# Substitutions in a minibinder against a thioredoxin-like protein

The target was a thioredoxin-like fold domain-containing protein from the Solemya velum gill symbiont.

Target sequence: MATSMNDELTQATNLQQLGNEVKRSGRPLLLLFTQEHCDYCHRLKEEIFLPMNRNAAERERVLIREVSIDLGNEITYFDGTVEEGYLFFKKYGLFVTPTVILLDSTGTQIGKPLLGANTLEMYGWYLDVAIDDARQTILANQK

Starting minibinder: NEELEELEEMVMEKAEEFLEENAEALRELIEDGDNVDTLVIVVEVELNGRTHGVMLSIPLTSEIKNMDDLRRELRRVVRRYFRERQ

Predicted complex (target, then binder):
């Protein structure tokens, strides 16, 4: 596994392509919405998401992407339109960073947004449950 | 200029409306205490046939203890946003 280039999460850039990958692999799309000046965002990335991204078993469970809402990056939405990430954040009714959502192949949200938890251990547990629920939902819809 | 002043008033009104519509959820975020979340309010306003999108970021620090503190900080953030664009 090539992990040496940088210790960063991959930014979501083309949600249509990611939706196709969800459909092909059965892995839900996990979007982590962040801002640059957000201490909790950096803690979650460092303590939770980067370790998950380095774990081959976790990469087989879920597609992890970051949406940095304050960098002005444009994203190709599920319908092919191109807009900035903060508008995508608003589209799902979100108003806190960091926030995690899990999406199916069409961009439909599975479950509720994960805002946080009292401890990182509890956060990891809530996240694990949410990922498993999303995987089951995607499998059920494919049948 | 006069257009920026009108935009600021429109954005301020929309942002305060957001606080009122979401008061219960926001109060809970503030009262949870130790979270270091950032409140992000995205406002779209239309003026002179153009749509203006504004992203307002409010770190929920320990200095924000109640909705009055949040409202005061929101107003400061909006004024700074437009002052920097003159």
């Amino acid at each position: 596994m090539a992990t040496s280039m940088n210790d960063e999460l991959t930014q979501a850039t083309n949600l249509q392509q990611l939706g196709n990958e969800v459909k092909r692999s059965g892995r839900p799309l996990l979007l982590l919405f962040t801002q640059e000046h957000c201490d909790y965002c950096h803690r979650l990335k460092e303590e939770i998401f980067l370790p998950m991204n380095r774990n081959a078993a976790e990469r087989e469970r879920v597609l992890i992407r970051e949406v940095s809402i304050d960098l002005g990056n444009e994203i190709t939405y599920f319908d092919g339109t191109v807009e900035e990430g903060y508008l995508f954040f608003k589209k799902y009714g979100l108003f806190v960073t960091p926030t995690v959502i899990l999406l199916d192949s069409t961009g439909t949200q599975i479950g509720k947004p994960l805002l946080g938890a009292n401890t990182l251990e509890m956060y990891g547990w809530y996240l694990d449950v949410a990922i498993d629920d999303a995987r089951q939902t995607i499998l059920a819809n494919q049948k | 200029n006069e257009e920026l002043e009108e935009l600021e008033e429109m954005v301020m009104e929309k942002a305060e409306e957001f606080l009122e519509e979401n008061a219960e959820a926001l109060r809970e975020l503030i009262e949870d205490g130790d979270n270091v979340d950032t409140l992000v309010i995205v406002v779209e306003v239309e003026l002179n046939g153009r749509t203006h999108g504004v992203m307002l970021s409010i770190p929920l620090t320990s200095e924000i203890k109640n909705m009055d503190d949040l409202r005061r900080e929101l107003r400061r953030v909006v004024r700074r946003y437009f002052r920097e664009r003159q």

All structures here were modeled, so every binding effect is a prediction rather than a measurement.

## Leucine 39 to phenylalanine

According to the structural model, changing the binder's leucine 39 to phenylalanine left binding essentially unaffected. Both side chains lay against target Phe95 from the first strand. Binder Asn22 and Ala25 now also touched Phe95, without evident benefit. The starting design remained the baseline.

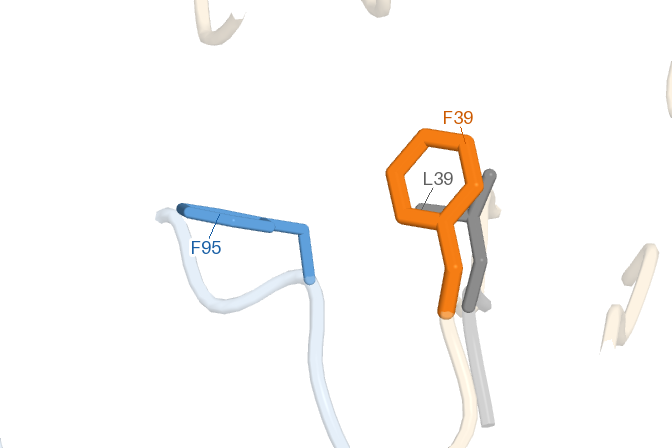
Leucine 39 to phenylalanine beside target Phe95, with the old side chain gray, the new one orange and target residues blue. Each close-up shows one of several predicted models, with close polar atoms joined by dashes; the text follows the consensus of the predictions, so the two can differ.

## Valine 42 to tyrosine

The predicted outcome of changing valine 42 to tyrosine was a loss of binding. On the first strand, valine had touched target Tyr86 and Lys90, whereas tyrosine kept only Tyr86. The larger ring probably fitted poorly against this target helix.

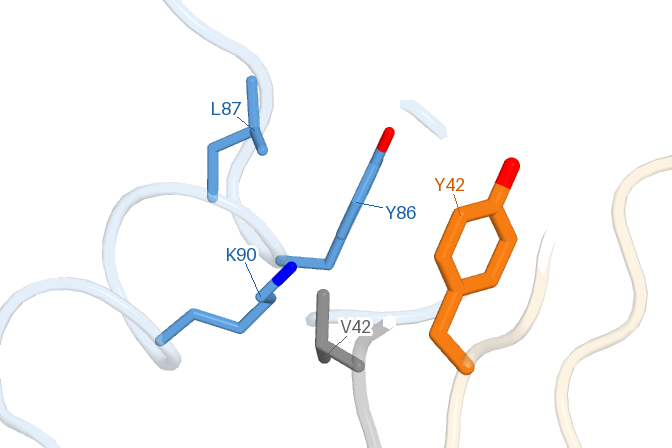
Valine 42 to tyrosine, with target Tyr86, Leu87 and Lys90.

## Leucine 26 to arginine

Per the model, changing leucine 26 to arginine probably lowered affinity. This first-helix position still contacted target Phe95, but a charged side chain may have covered the ring less favorably than leucine.

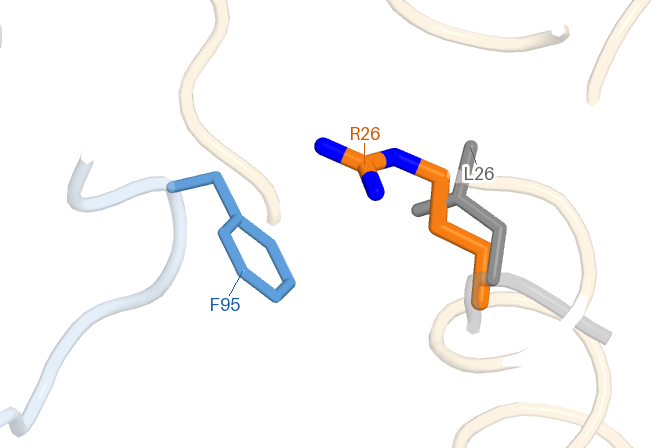
Leucine 26 to arginine, with target Phe95.

## Leucine 39 to tryptophan

According to the structural model, changing leucine 39 to tryptophan decreased binding. Contact with target Phe95 persisted, so the contacts did not explain the loss. Since phenylalanine was tolerated, tryptophan may have been too bulky.

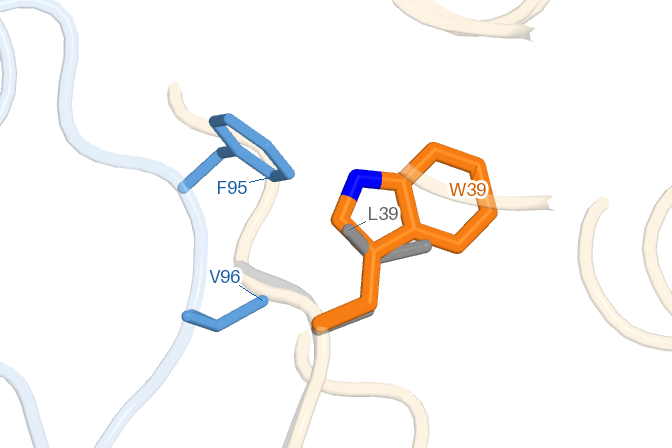
Leucine 39 to tryptophan, with target Phe95 and Val96.

## Threonine 38 to phenylalanine

The predicted outcome of changing threonine 38 to phenylalanine was a gain in binding. This first-strand position kept its backbone hydrogen bond to target Thr97, while the ring added packing against target Gln35, His37 and Cys38, plausibly the source of the gain. Binder Asn35 also formed a backbone hydrogen bond with target Ala117, although binder Asp37 now lay near the like-charged target Asp39. This design became the baseline.

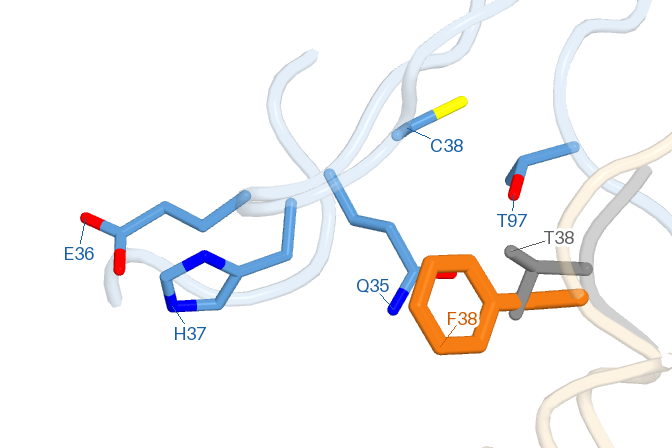
Threonine 38 to phenylalanine, with target Gln35, His37, Cys38 and Thr97.

## Asparagine 35 to histidine, phenylalanine 38 to tryptophan, leucine 39 to lysine, valine 42 to leucine

Per the model, these four substitutions together probably lowered affinity sharply. The binder could no longer be placed reliably, so its new contacts were unknown. Lysine beside target Phe95 or crowding by tryptophan might have contributed, but neither was tested alone.

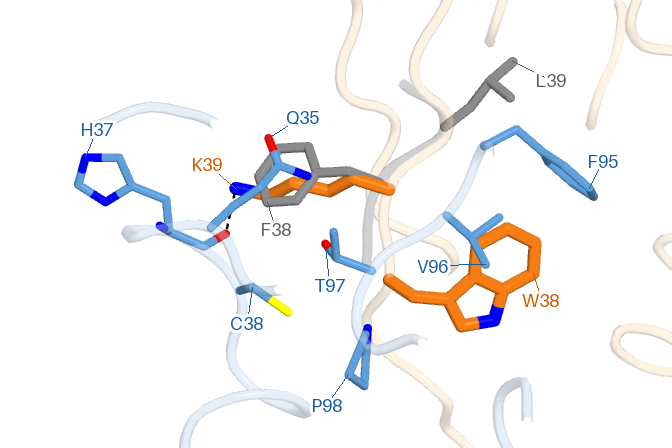
Phenylalanine 38 to tryptophan and leucine 39 to lysine, with target His37, Cys38 and Phe95.

## Aspartate 37 to serine

According to the structural model, changing aspartate 37 to serine left binding about the same. Serine preserved this first-strand position's hydrogen bonds to the backbone of target Asp39, Tyr40 and Thr97. It removed the like-charge pairing with Asp39 but lost packing on Asp39 and Tyr40, effects that may have canceled. The baseline kept aspartate.

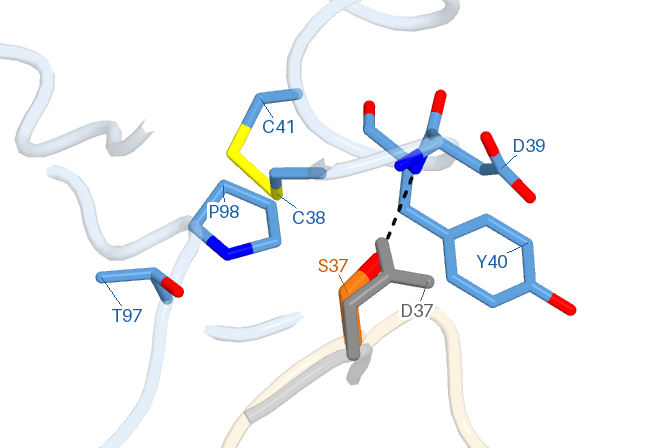
Aspartate 37 to serine, with target Cys38, Asp39, Tyr40 and Thr97.

## Phenylalanine 38 to leucine

The predicted outcome of changing phenylalanine 38 to leucine was a large loss of binding. Leucine reached target Gln35 and Cys38 but not His37. Binder Asn35 also lost its backbone pairing with target Ala117, and binder Asp37 lost some packing. The flat ring may therefore have helped seat the neighboring residues too.

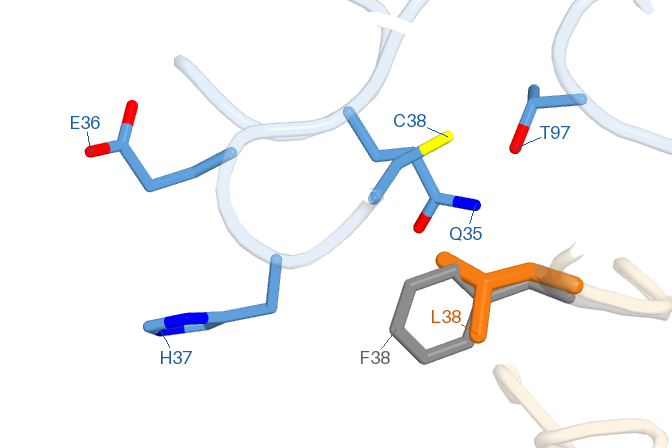
Phenylalanine 38 to leucine, with target Gln35, His37 and Cys38.

## Asparagine 22 to glutamine, asparagine 35 to glycine, aspartate 37 to serine, glutamate 44 to leucine

Per the model, these four substitutions together probably boosted affinity. Binder Leu44, on the first strand, exchanged a salt bridge with target Lys90 for packing against Leu87 and Lys90. Binder Ser37 hydrogen-bonded to target Asp39, replacing a likely repulsion. In the binder's loop, Gly35 gave up side-chain contacts but kept the backbone bond to target Ala117, while binder Gln22 made no lasting contact.

Serine alone had been neutral, and no single substitution could be credited. All four entered the baseline, joining Phe38.

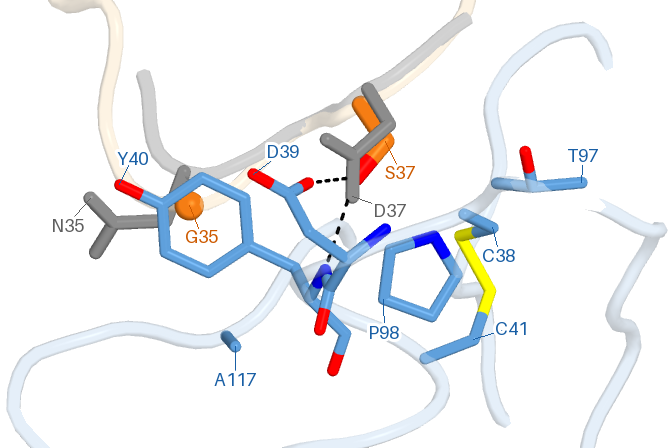
Aspartate 37 to serine and asparagine 35 to glycine, with target Asp39, Tyr40 and Ala117.

## Aspartate 34 to glutamate, phenylalanine 38 to isoleucine, glycine 53 to valine, aspartate 68 to arginine

According to the structural model, this combination decreased binding. Binder Ile38 missed target His37, as leucine had, and the binder's loop lost contacts with target Val96, Ala117 and, at position 34, Asn118. New packing of second-strand Val53 on target Tyr86 apparently did not compensate. Binder position 68 made no persistent contact before or after.

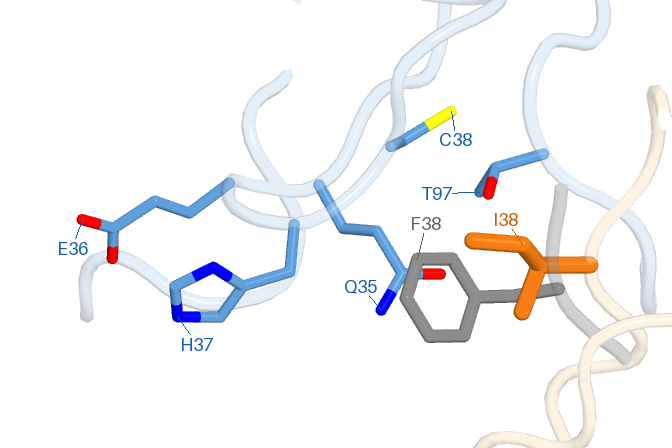
Phenylalanine 38 to isoleucine, with target Gln35, His37 and Cys38.

## Serine 37 to alanine

The predicted outcome of changing serine 37 to alanine was a loss of binding. Without the hydroxyl, the hydrogen bonds to target Asp39 and Tyr40 disappeared, as did backbone pairing with target Thr97 and Ala117. Both serine and aspartate offered an oxygen to the target backbone, which probably anchored this end of the strand.

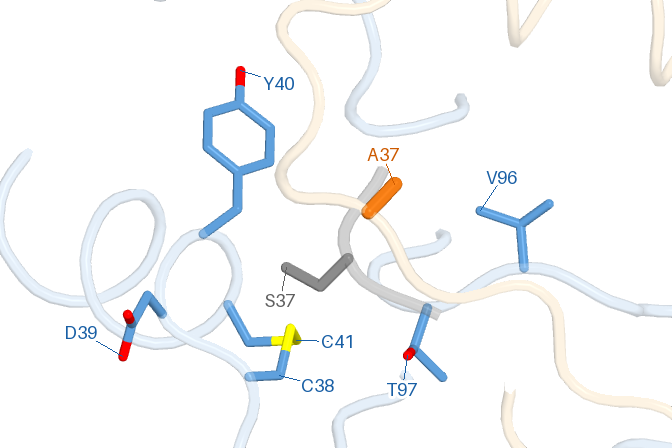
Serine 37 to alanine, with target Asp39, Tyr40 and Thr97.

## Leucine 26 to asparagine, serine 37 to histidine, leucine 39 to proline, serine 57 to alanine

Per the model, this set probably lowered affinity greatly. No reliable binding arrangement emerged. The substitutions removed two leucines that had covered target Phe95 and two hydrogen-bonding serines, and proline may also have distorted the first strand. Their effects could not be separated.

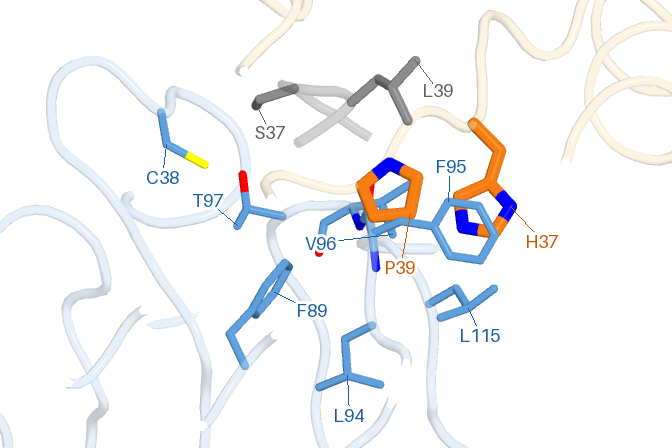
Serine 37 to histidine and leucine 39 to proline, laid onto the baseline's pose, with target Cys38, Phe95 and Thr97.

## Leucine 26 to alanine, leucine 29 to valine, glycine 35 to lysine, serine 37 to phenylalanine

According to the structural model, these substitutions decreased binding. Binder Phe37 packed against target Tyr40, Val96, Pro98 and Leu115 but made none of serine's hydrogen bonds, and binder Lys35 reached target Tyr40. Binder Ala26 only grazed target Phe95, and Val29 remained peripheral. The added packing seemingly could not replace what was lost.

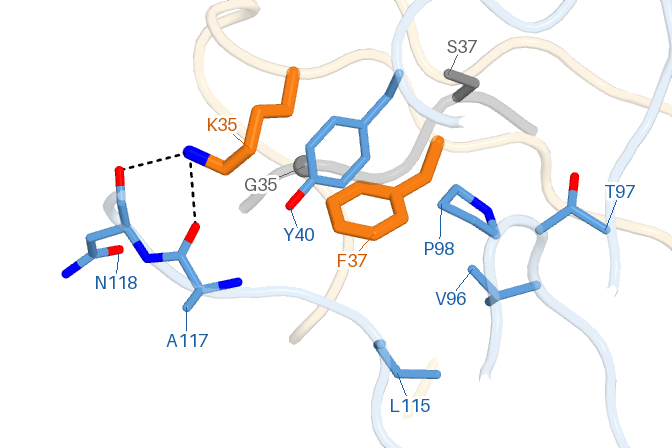
Serine 37 to phenylalanine and glycine 35 to lysine, with target Tyr40, Val96, Pro98 and Ala117.

## Leucine 26 to tyrosine, leucine 29 to phenylalanine, valine 36 to isoleucine, methionine 55 to arginine

The predicted outcome of this combination was no real change in binding. Binder Tyr26 and Ile36 retained contact with target Phe95 and Val96, respectively, and binder Phe29 reached both, plus Leu115. Second-strand Arg55 kept methionine's packing and added a hydrogen bond to the backbone of target Ile69. However, binder Leu39 lost Phe95, perhaps offsetting these additions. The baseline stood.

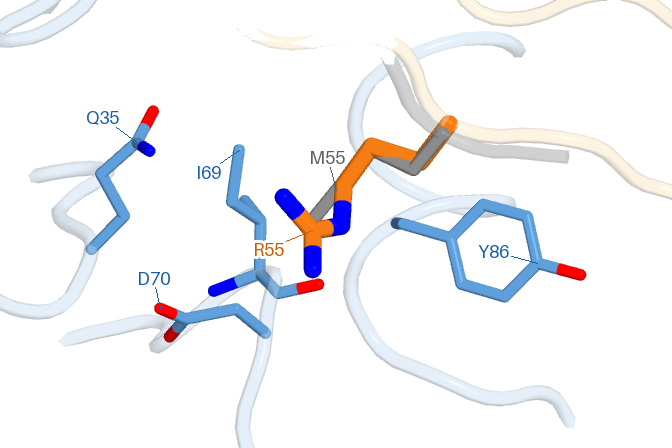
Methionine 55 to arginine, with target Ile69, Asp70 and Tyr86.

## Leucine 26 to histidine, valine 40 to alanine, leucine 44 to asparagine, glycine 53 to alanine

Per the model, these substitutions probably lowered affinity substantially. On the binder's first strand, Ala40 kept its backbone bond to target Phe95 but lost Ile69, and Asn44 lost the packing on target Leu87. Binder His26 still met target Phe95, and Ala53 touched target Tyr86. Reduced nonpolar contact was a plausible shared cause.

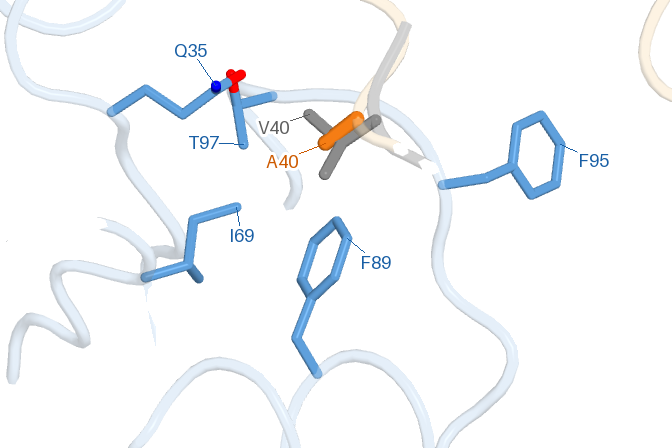
Valine 40 to alanine, with target Ile69, Phe89 and Phe95.

## Leucine 29 to valine, glycine 35 to tryptophan, phenylalanine 38 to methionine, serine 57 to leucine

According to the structural model, this combination decreased binding greatly. Binder Met38 reached target His37 but not Cys38, and second-strand Leu57 lost serine's hydrogen bond to target Gln35. Binder Trp35 packed on target Tyr40, Arg43 and Ala117 without the backbone bond, while Val29 lost its slight contact. Several anchors thus seemed to weaken together.

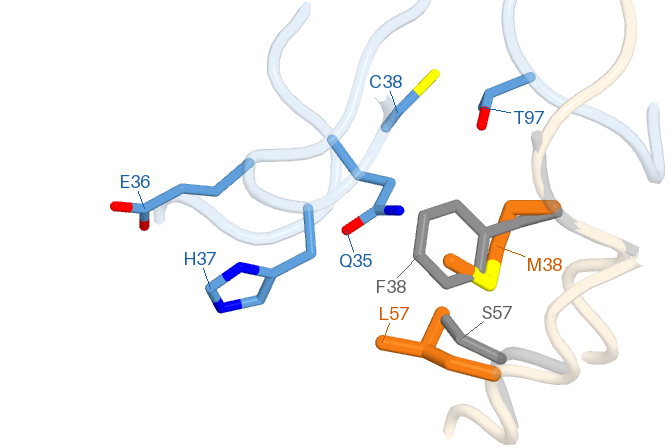
Phenylalanine 38 to methionine and serine 57 to leucine, with target Gln35, His37 and Cys38.

## The final design and the target's preferences

The best design carried Gln22, Gly35, Ser37, Phe38 and Leu44. It had a confidently modeled interface and was predicted to bind far better than the starting design.

Final sequence: NEELEELEEMVMEKAEEFLEEQAEALRELIEDGDGVSFLVIVVLVELNGRTHGVMLSIPLTSEIKNMDDLRRELRRVVRRYFRERQ

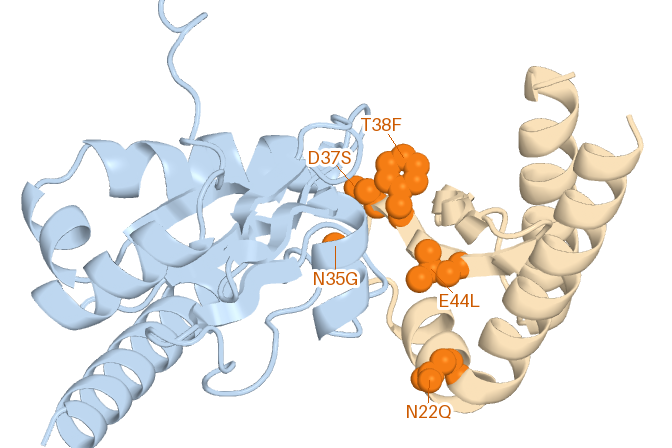
The final complex, with the target pale blue, the binder pale orange and side chains that differ from the start as orange spheres.

The predictions favored a binder strand paired through its backbone with target Phe95 and Thr97. Binder position 38 did best with phenylalanine, spanning target Gln35, His37 and Cys38, and position 37 with a small hydrogen-bonding side chain facing target Asp39 and Tyr40.

Nonpolar binder residues carried much of the rest: Phe18, Leu26 and Leu39 around target Phe95, Val40 against Ile69 and Phe89, and Val42, Leu44 and Met55 along the helix bearing Tyr86 to Lys90. Binder Gly35 and Ser57 supplied hydrogen bonds to target Ala117 and Gln35, although neither was tested alone.

Single substitutions argued against arginine at binder position 26, alanine at 37, leucine at 38, tryptophan at 39 and tyrosine at 42. Extra contacts did not by themselves improve predicted binding, particularly when they came at the expense of the strand's hydrogen bonds.